Side-chain replacements in a nanobody against a PsiF repeat-containing protein

The target was a PsiF repeat-containing protein: MNKRPPLSLIAAFFVAGLAVSPGHAQAPVPCEDMLKDLRAKMTTAKLSDADKAKVQALEAKGVERCNADDDKRANEFFTQALKVLGN

The starting nanobody, numbered sequentially rather than by an antibody scheme, was: EVQLVESGGGLVQAGGSLRLSCAASGFTSPRDQMDWYRQAPGKQRVVVASIPSGGEPSYSNSVKGRFTISRDNAKNTVYLQMNSLKPEDTAVYYCAALLITAMKTVSEYWGQGTQVTVSS

Here is the predicted structure of the unmutated complex.
Amino acid sequence: MNKRPPLSLIAAFFVAGLAVSPGHAQAPVPCEDMLKDLRAKMTTAKLSDADKAKVQALEAKGVERCNADDDKRANEFFTQALKVLGN
Amino acid sequence: EVQLVESGGGLVQAGGSLRLSCAASGFTSPRDQMDWYRQAPGKQRVVVASIPSGGEPSYSNSVKGRFTISRDNAKNTVYLQMNSLKPEDTAVYYCAALLITAMKTVSEYWGQGTQVTVSS
């Protein structure tokens, strides 16, 4: 009775990206992925000085939460920053 | 003058509880978020709990399930209930207020801190 079928191994390791297991309670976007997206959009954005300062402050607060493993709060800050950028 | 004044720190044995208070005064605008940070000896100051004005509290992973942030708007006071305290919770605890406005930069105000010491 030691035969575990390796089919779960095939599926689990083929999803090497940022796949989110159905066992997690939320649909978490990793905070590092949102930060990367925010920074990329900042390089092309045309913002007033005030809006740029607001985006940078929101980014900093999101990074604090990201470093505390509070991805939901981090992503709320990053989302607010993206709204300033995005139109 | 804007002030945030922390109180309730002290010496407590491991497994014990403390409740910190942060009394806010002098604000002429609503605060978008209130936070608790802590700074252990020789470490960077890190956020441990947040309560937005219109949303759910959130916690760092290190304190989830043990700490509870709450607000009493009538008293302009934010609390941090700390249960099941561990020696690694020893730190100066700071209250912070975050103001985010459409026309202004993000502003942040800090209290002076209150010492929490957890002995075994």

Structures and outcomes alike were computational: a prediction, rather than an assay, settled each comparison.

Owing to the replacement S58I in CDR2, the complex was predicted to weaken. The binder's Ser58 had made hydrogen bonds to the target's Asp70 and Arg73. Isoleucine has no hydroxyl and puts a branched hydrocarbon beside those charges, which probably accounted for the loss, although the variant could not be placed reliably on the target. The starting design remained the reference, the best design so far and the basis for the next step.

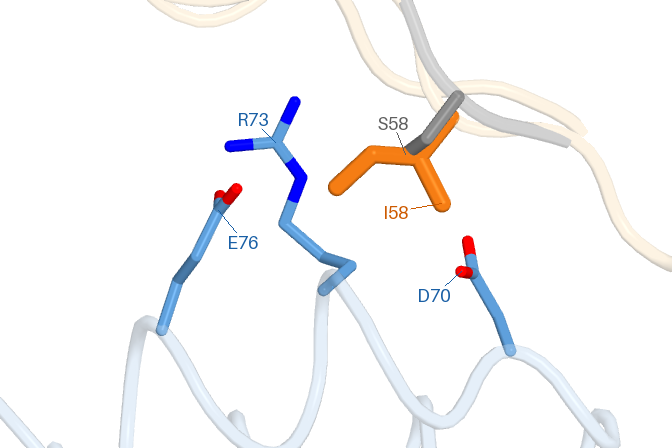
S58I laid onto the reference pose, with the old side chain in gray, the new one in orange and the target's Asp70, Arg73 and Glu76 in blue. In every panel, a dashed line is a polar contact in that particular model; the text goes by what most predictions agree on, which may be fewer bonds.

With S50E, also in CDR2, predicted affinity diminished versus the reference. The binder's Ser50 had formed a hydrogen bond with the target's Arg65. Glutamate might seem a natural partner for arginine, but no dependable binding arrangement emerged. The longer side chain may have lacked room, or crowded the charge of the binder's Asp35, which already paired with Arg65.

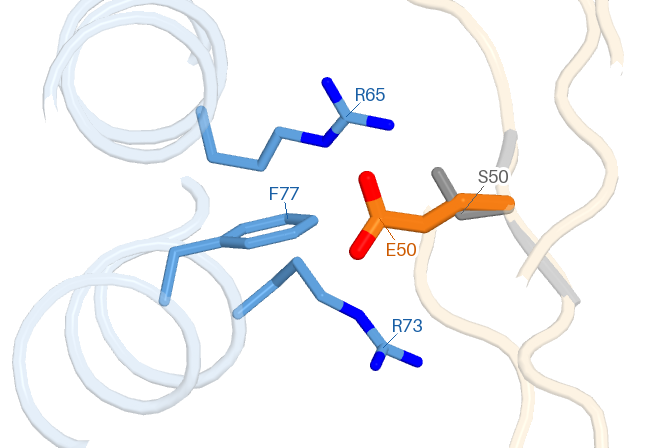
S50E superimposed on the reference pose, near the target's Arg65, Arg73 and Phe77.

The CDR3 replacement V106W was predicted to be detrimental to binding. The binder's Val106 had rested against Ala57 and Leu58 on a target helix. Tryptophan is also hydrophobic but far larger, and the variant's position was uncertain, so a plausible reading was that this patch suited a compact side chain. Valine stayed.

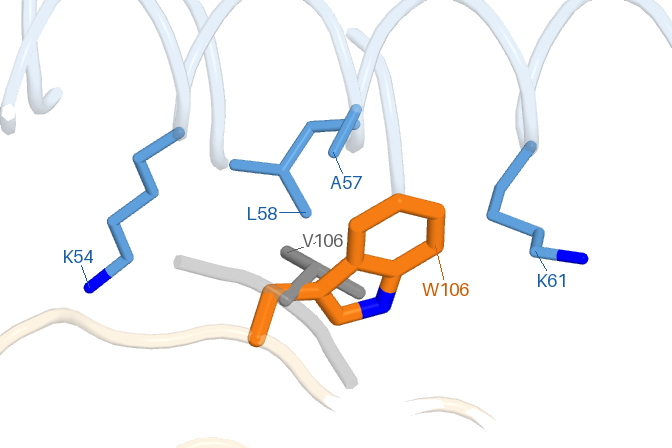
V106W laid onto the reference pose, with the target's Lys54, Ala57, Leu58 and Lys61.

In silico, the S58Y variant's affinity declined relative to the reference. Tyrosine kept a hydroxyl at this CDR2 position, but on the end of a long ring, probably too far out to reproduce serine's hydrogen bonds to the target's Asp70 and Arg73. No reliable complex was obtained. Together with S58I, this step suggested that the site needed a residue both small and polar.

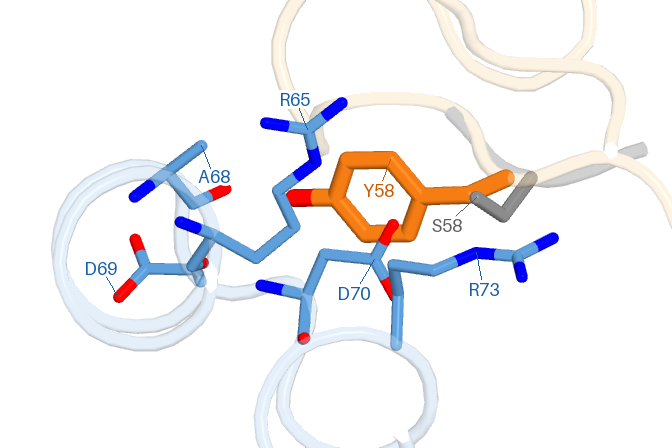
S58Y overlaid on the reference pose, among the target's Arg65, Ala68, Asp69, Asp70 and Arg73.

Owing to I100E in CDR3, the modelled complex weakened. The binder's Ile100 had only grazed the target's Lys54, Leu58, Phe77 and Gln80, yet the variant had no well-defined placement. Even a light contact can restrict the chemistry: a carboxylate beside leucine and phenylalanine may have lost more in hydration than the nearby lysine could repay.

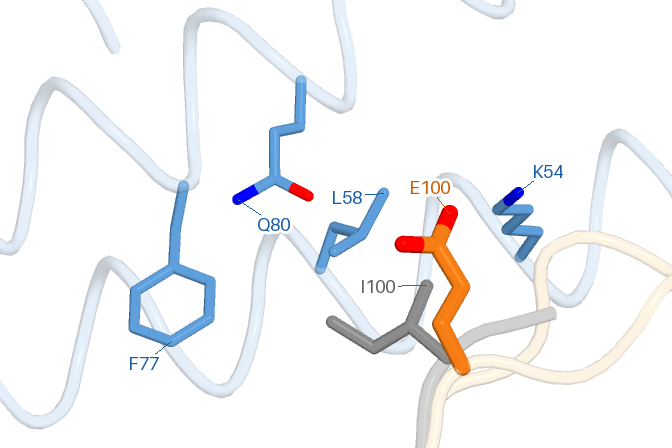
I100E laid onto the reference pose, beside the target's Lys54, Leu58, Phe77 and Gln80.

With L98T in CDR3, predicted affinity was roughly retained. Threonine lay against the target's Phe77 as leucine had, presumably using its methyl group. Elsewhere, the binder's Gln33 gained a hydrogen bond to the target's Arg73, and its Met103 a backbone hydrogen bond to Lys54, while the binder's Glu56 and Asn61 lost backbone hydrogen bonds to Arg73 and Ala68, respectively. These changes seemed to balance, and the reference kept Leu98.

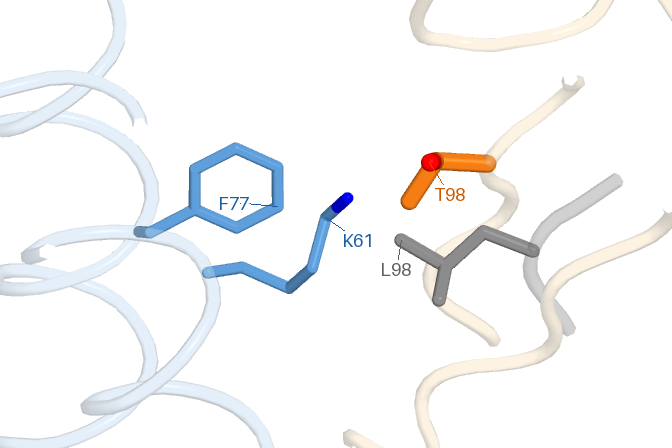
L98T with the target's Lys61 and Phe77.

The neighbouring replacement L99Q was predicted to be about neutral for binding. Neither leucine nor glutamine held a lasting contact with the target, which probably explained why a shift from nonpolar to polar mattered so little. The binder's Ser58 lost its hydrogen bond to the target's Arg73 without evident cost. The replacement was not carried forward.

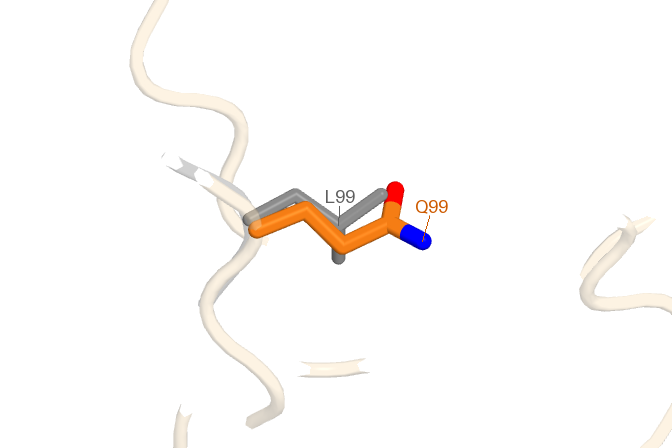
L99Q, with no target residue near enough to be drawn.

The computed affinity of the L98D variant fell below that of the reference. The binder's Leu98 had offered a nonpolar surface to the target's Phe77, and with aspartate the binding geometry became uncertain. Since the similarly small threonine had been tolerated, charge beside the aromatic ring was a likelier cause than lost bulk.

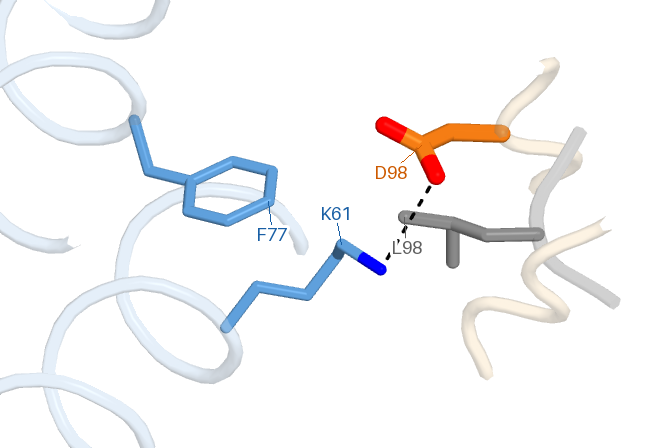
L98D with the target's Lys61 and Phe77.

Owing to P52D in CDR2, the complex was predicted to strengthen greatly. The binder's Pro52 had simply leaned on the target's Arg73, whereas aspartate formed a salt bridge with it. Further off, the binder's Asn61 gained a hydrogen bond to the target's Asp69, its Ile100 settled against Phe77, and its Met103 made a backbone hydrogen bond to Lys54. Giving the arginine an oppositely charged partner was probably the central gain. This variant became the reference.

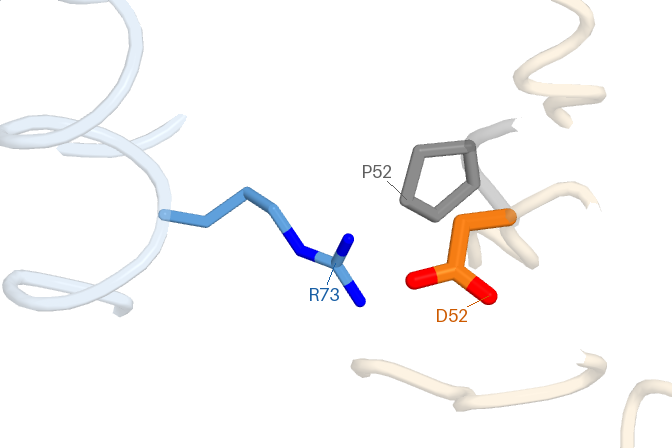
P52D next to the target's Arg73.

With T105R in CDR3, predicted affinity diminished sharply versus the new reference. The binder's Thr105 had made only glancing contact with the target's Lys54, so lost contacts hardly explained so large a drop. A long, positive arginine may have repelled that lysine or disturbed the loop, but there was no trustworthy structure to distinguish these ideas.

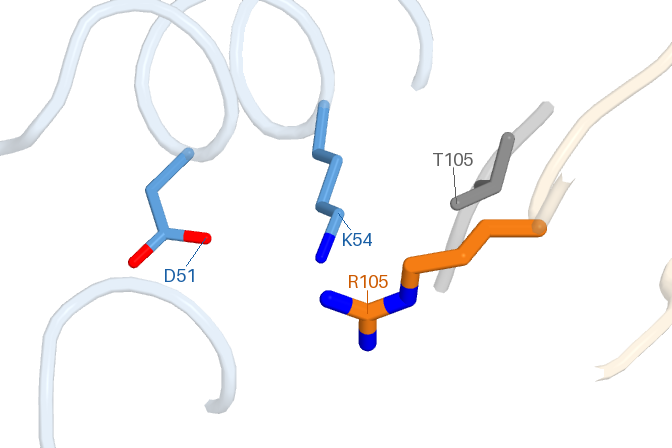
T105R superimposed on the reference pose, near the target's Asp51 and Lys54.

L98Y was predicted to be highly detrimental to binding. In the reference, the binder's Leu98 fitted against both Lys61 and Phe77 of the target. An aromatic ring can pair well with phenylalanine, but this variant found no convincing fit. The rigid, larger tyrosine probably exceeded a space that had accommodated leucine and, earlier, threonine.

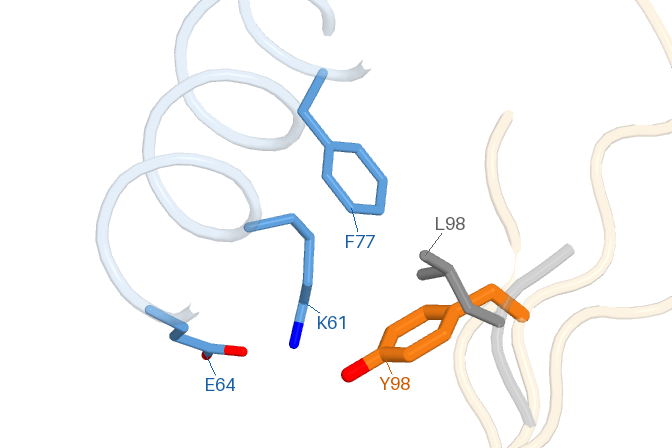
L98Y laid onto the reference pose, with the target's Lys61, Glu64 and Phe77.

In silico, the E108Y variant's affinity declined steeply. Glu108, in the binder's CDR3, had lain alongside the target's Lys61 and formed a salt bridge with it. Tyrosine could offer surface to the lysine but no negative charge, and the complex was no longer modelled with confidence. The charge pair therefore appeared to be an important anchor, and Glu108 stayed.

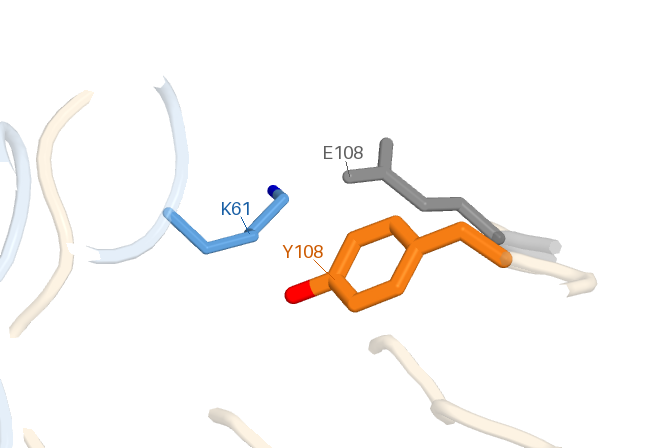
E108Y overlaid on the reference pose, beside the target's Lys61.

Owing to K104L in CDR3, the modelled complex strengthened. The binder's Lys104 had made a hydrogen bond to the target's Gln80 and touched Val84. Leucine gave up that bond and nestled against both Lys83 and Val84 of the target. This stretch of helix apparently favored a nonpolar partner, and removing a positive charge near Lys83 may also have helped. K104L joined P52D in the reference.

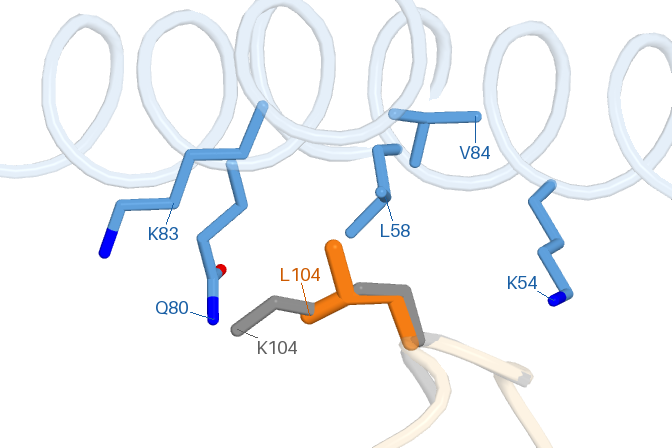
K104L among the target's Lys54, Leu58, Gln80, Lys83 and Val84.

When L98D was made in this reference, predicted affinity diminished again. This time the contacts could be read: the binder's Asp98 still touched the target's Lys61 and Phe77, and added salt bridges to Lys61 and Arg65 and a backbone hydrogen bond to Arg73. However, it also sat close to the target's negative Glu64. Despite some new packing elsewhere, the binder's Tyr37 and Ser58 lost hydrogen bonds to the target's Lys61 and Asp70, respectively. Repulsion, those losses and the cost of burying a charge probably outweighed the new bridges, and Leu98 was kept.

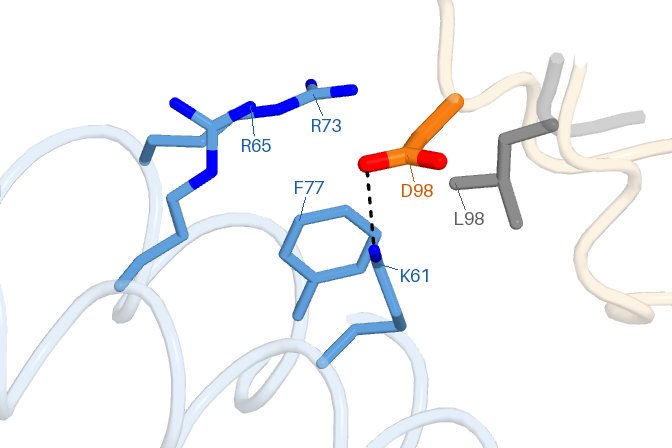
L98D with the target's Lys61, Arg65, Arg73 and Phe77.

The CDR1 replacement D35Y was predicted to be severely detrimental to binding. The binder's Asp35 had formed a salt bridge with the target's Arg65, and the variant could not be positioned reliably. Tyrosine both removed the charge and added bulk, so either could have been responsible for the loss.

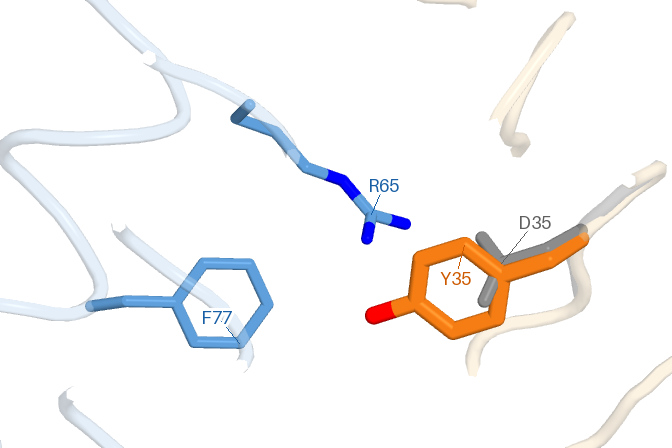
D35Y laid onto the reference pose, near the target's Arg65 and Phe77.

The computed affinity of the CDR1 variant Q33D declined relative to the reference. The binder's Gln33 had made a hydrogen bond to the target's Arg73. Aspartate turned this into a salt bridge but came close to the target's like-charged Glu76. Among other shifts, the binder's Asp52 gained a salt bridge to the target's Lys72, while its Tyr37 and Asn61 lost hydrogen bonds to Lys61 and Ala68, respectively. An acid seemed poorly suited to a site that faced both charges, and it was not retained.

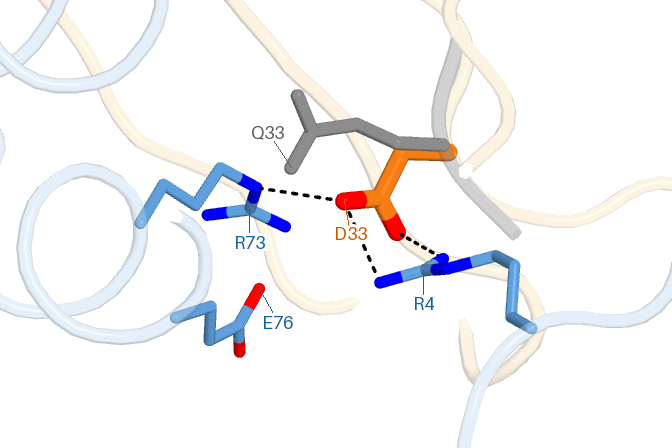
Q33D, with the earlier binder laid onto the new pose, and the target's Arg4, Arg73 and Glu76.

Owing to M103W in CDR3, the complex was predicted to weaken. Methionine and tryptophan made the same backbone hydrogen bond to the target's Lys54, so the contacts did not explain the difference. The larger ring found no additional partner, and the binder kept Met103.

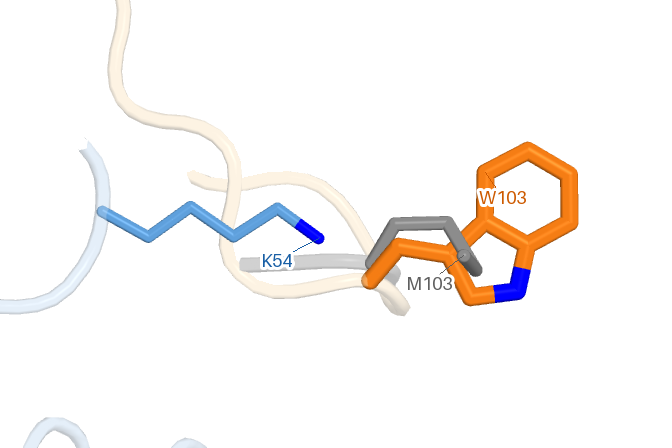
M103W beside the target's Lys54.

With Q33Y, predicted affinity improved over the reference. In place of glutamine's hydrogen bond to the target's Arg73, the binder's Tyr33 lay against Arg73 and Phe77 and made a hydrogen bond to Glu76. A neutral ring with a hydroxyl plausibly suited all three neighbours, including the glutamate that aspartate had seemed to repel. The gain came even though the binder's Asp52 now lay near Glu76, and its Ser50 and Asn61 lost hydrogen bonds to the target's Arg65 and Asp69, respectively. Q33Y was carried forward.

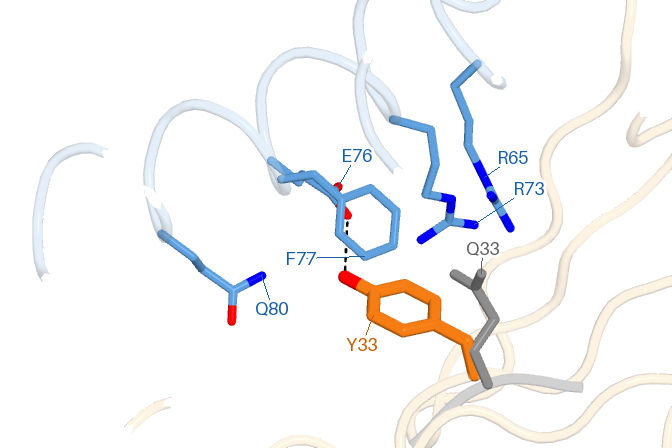
Q33Y among the target's Arg65, Arg73, Glu76, Phe77 and Gln80.

The best design overall combined Q33Y, P52D and K104L. Its interface was modelled with confidence, and it was predicted to bind far better than the start. Its sequence was: EVQLVESGGGLVQAGGSLRLSCAASGFTSPRDYMDWYRQAPGKQRVVVASIDSGGEPSYSNSVKGRFTISRDNAKNTVYLQMNSLKPEDTAVYYCAALLITAMLTVSEYWGQGTQVTVSS

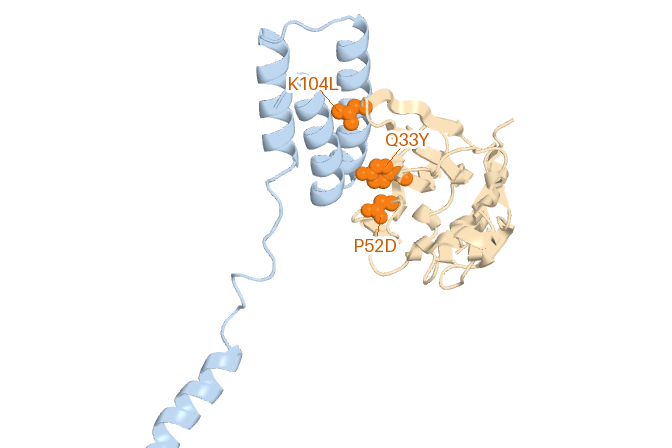
The whole final complex, with the target in pale blue, the binder in pale orange and the side chains from Q33Y, P52D and K104L as orange spheres.

The predictions favored a binder that met the target's basic helical residues with well-placed acids: Asp35 for Arg65, Asp52 for Arg73 and Glu108 for Lys61. They also favored a hydroxyl-bearing aromatic at binder position 33, facing the target's Arg73, Glu76 and Phe77, and a small polar residue at 58, facing Asp70 and Arg73. In CDR3 they favored nonpolar side chains of modest size, with Leu98 on the target's Lys61 and Phe77, Leu104 on Lys83 and Val84, and Val106 on Ala57 and Leu58. The binder's framework contributed through Tyr37, Val47, Ser60 and Asn61, although none of these was varied.

The predictions disfavored large aromatics at binder positions 35, 58, 98, 103, 106 and 108, isoleucine at 58, arginine at 105, and acids at 33, 50, 98 and 100. A nearby lysine or arginine was not enough to justify a negative charge: where the acid also approached the target's Glu64 or Glu76, predicted binding fell even as new salt bridges formed.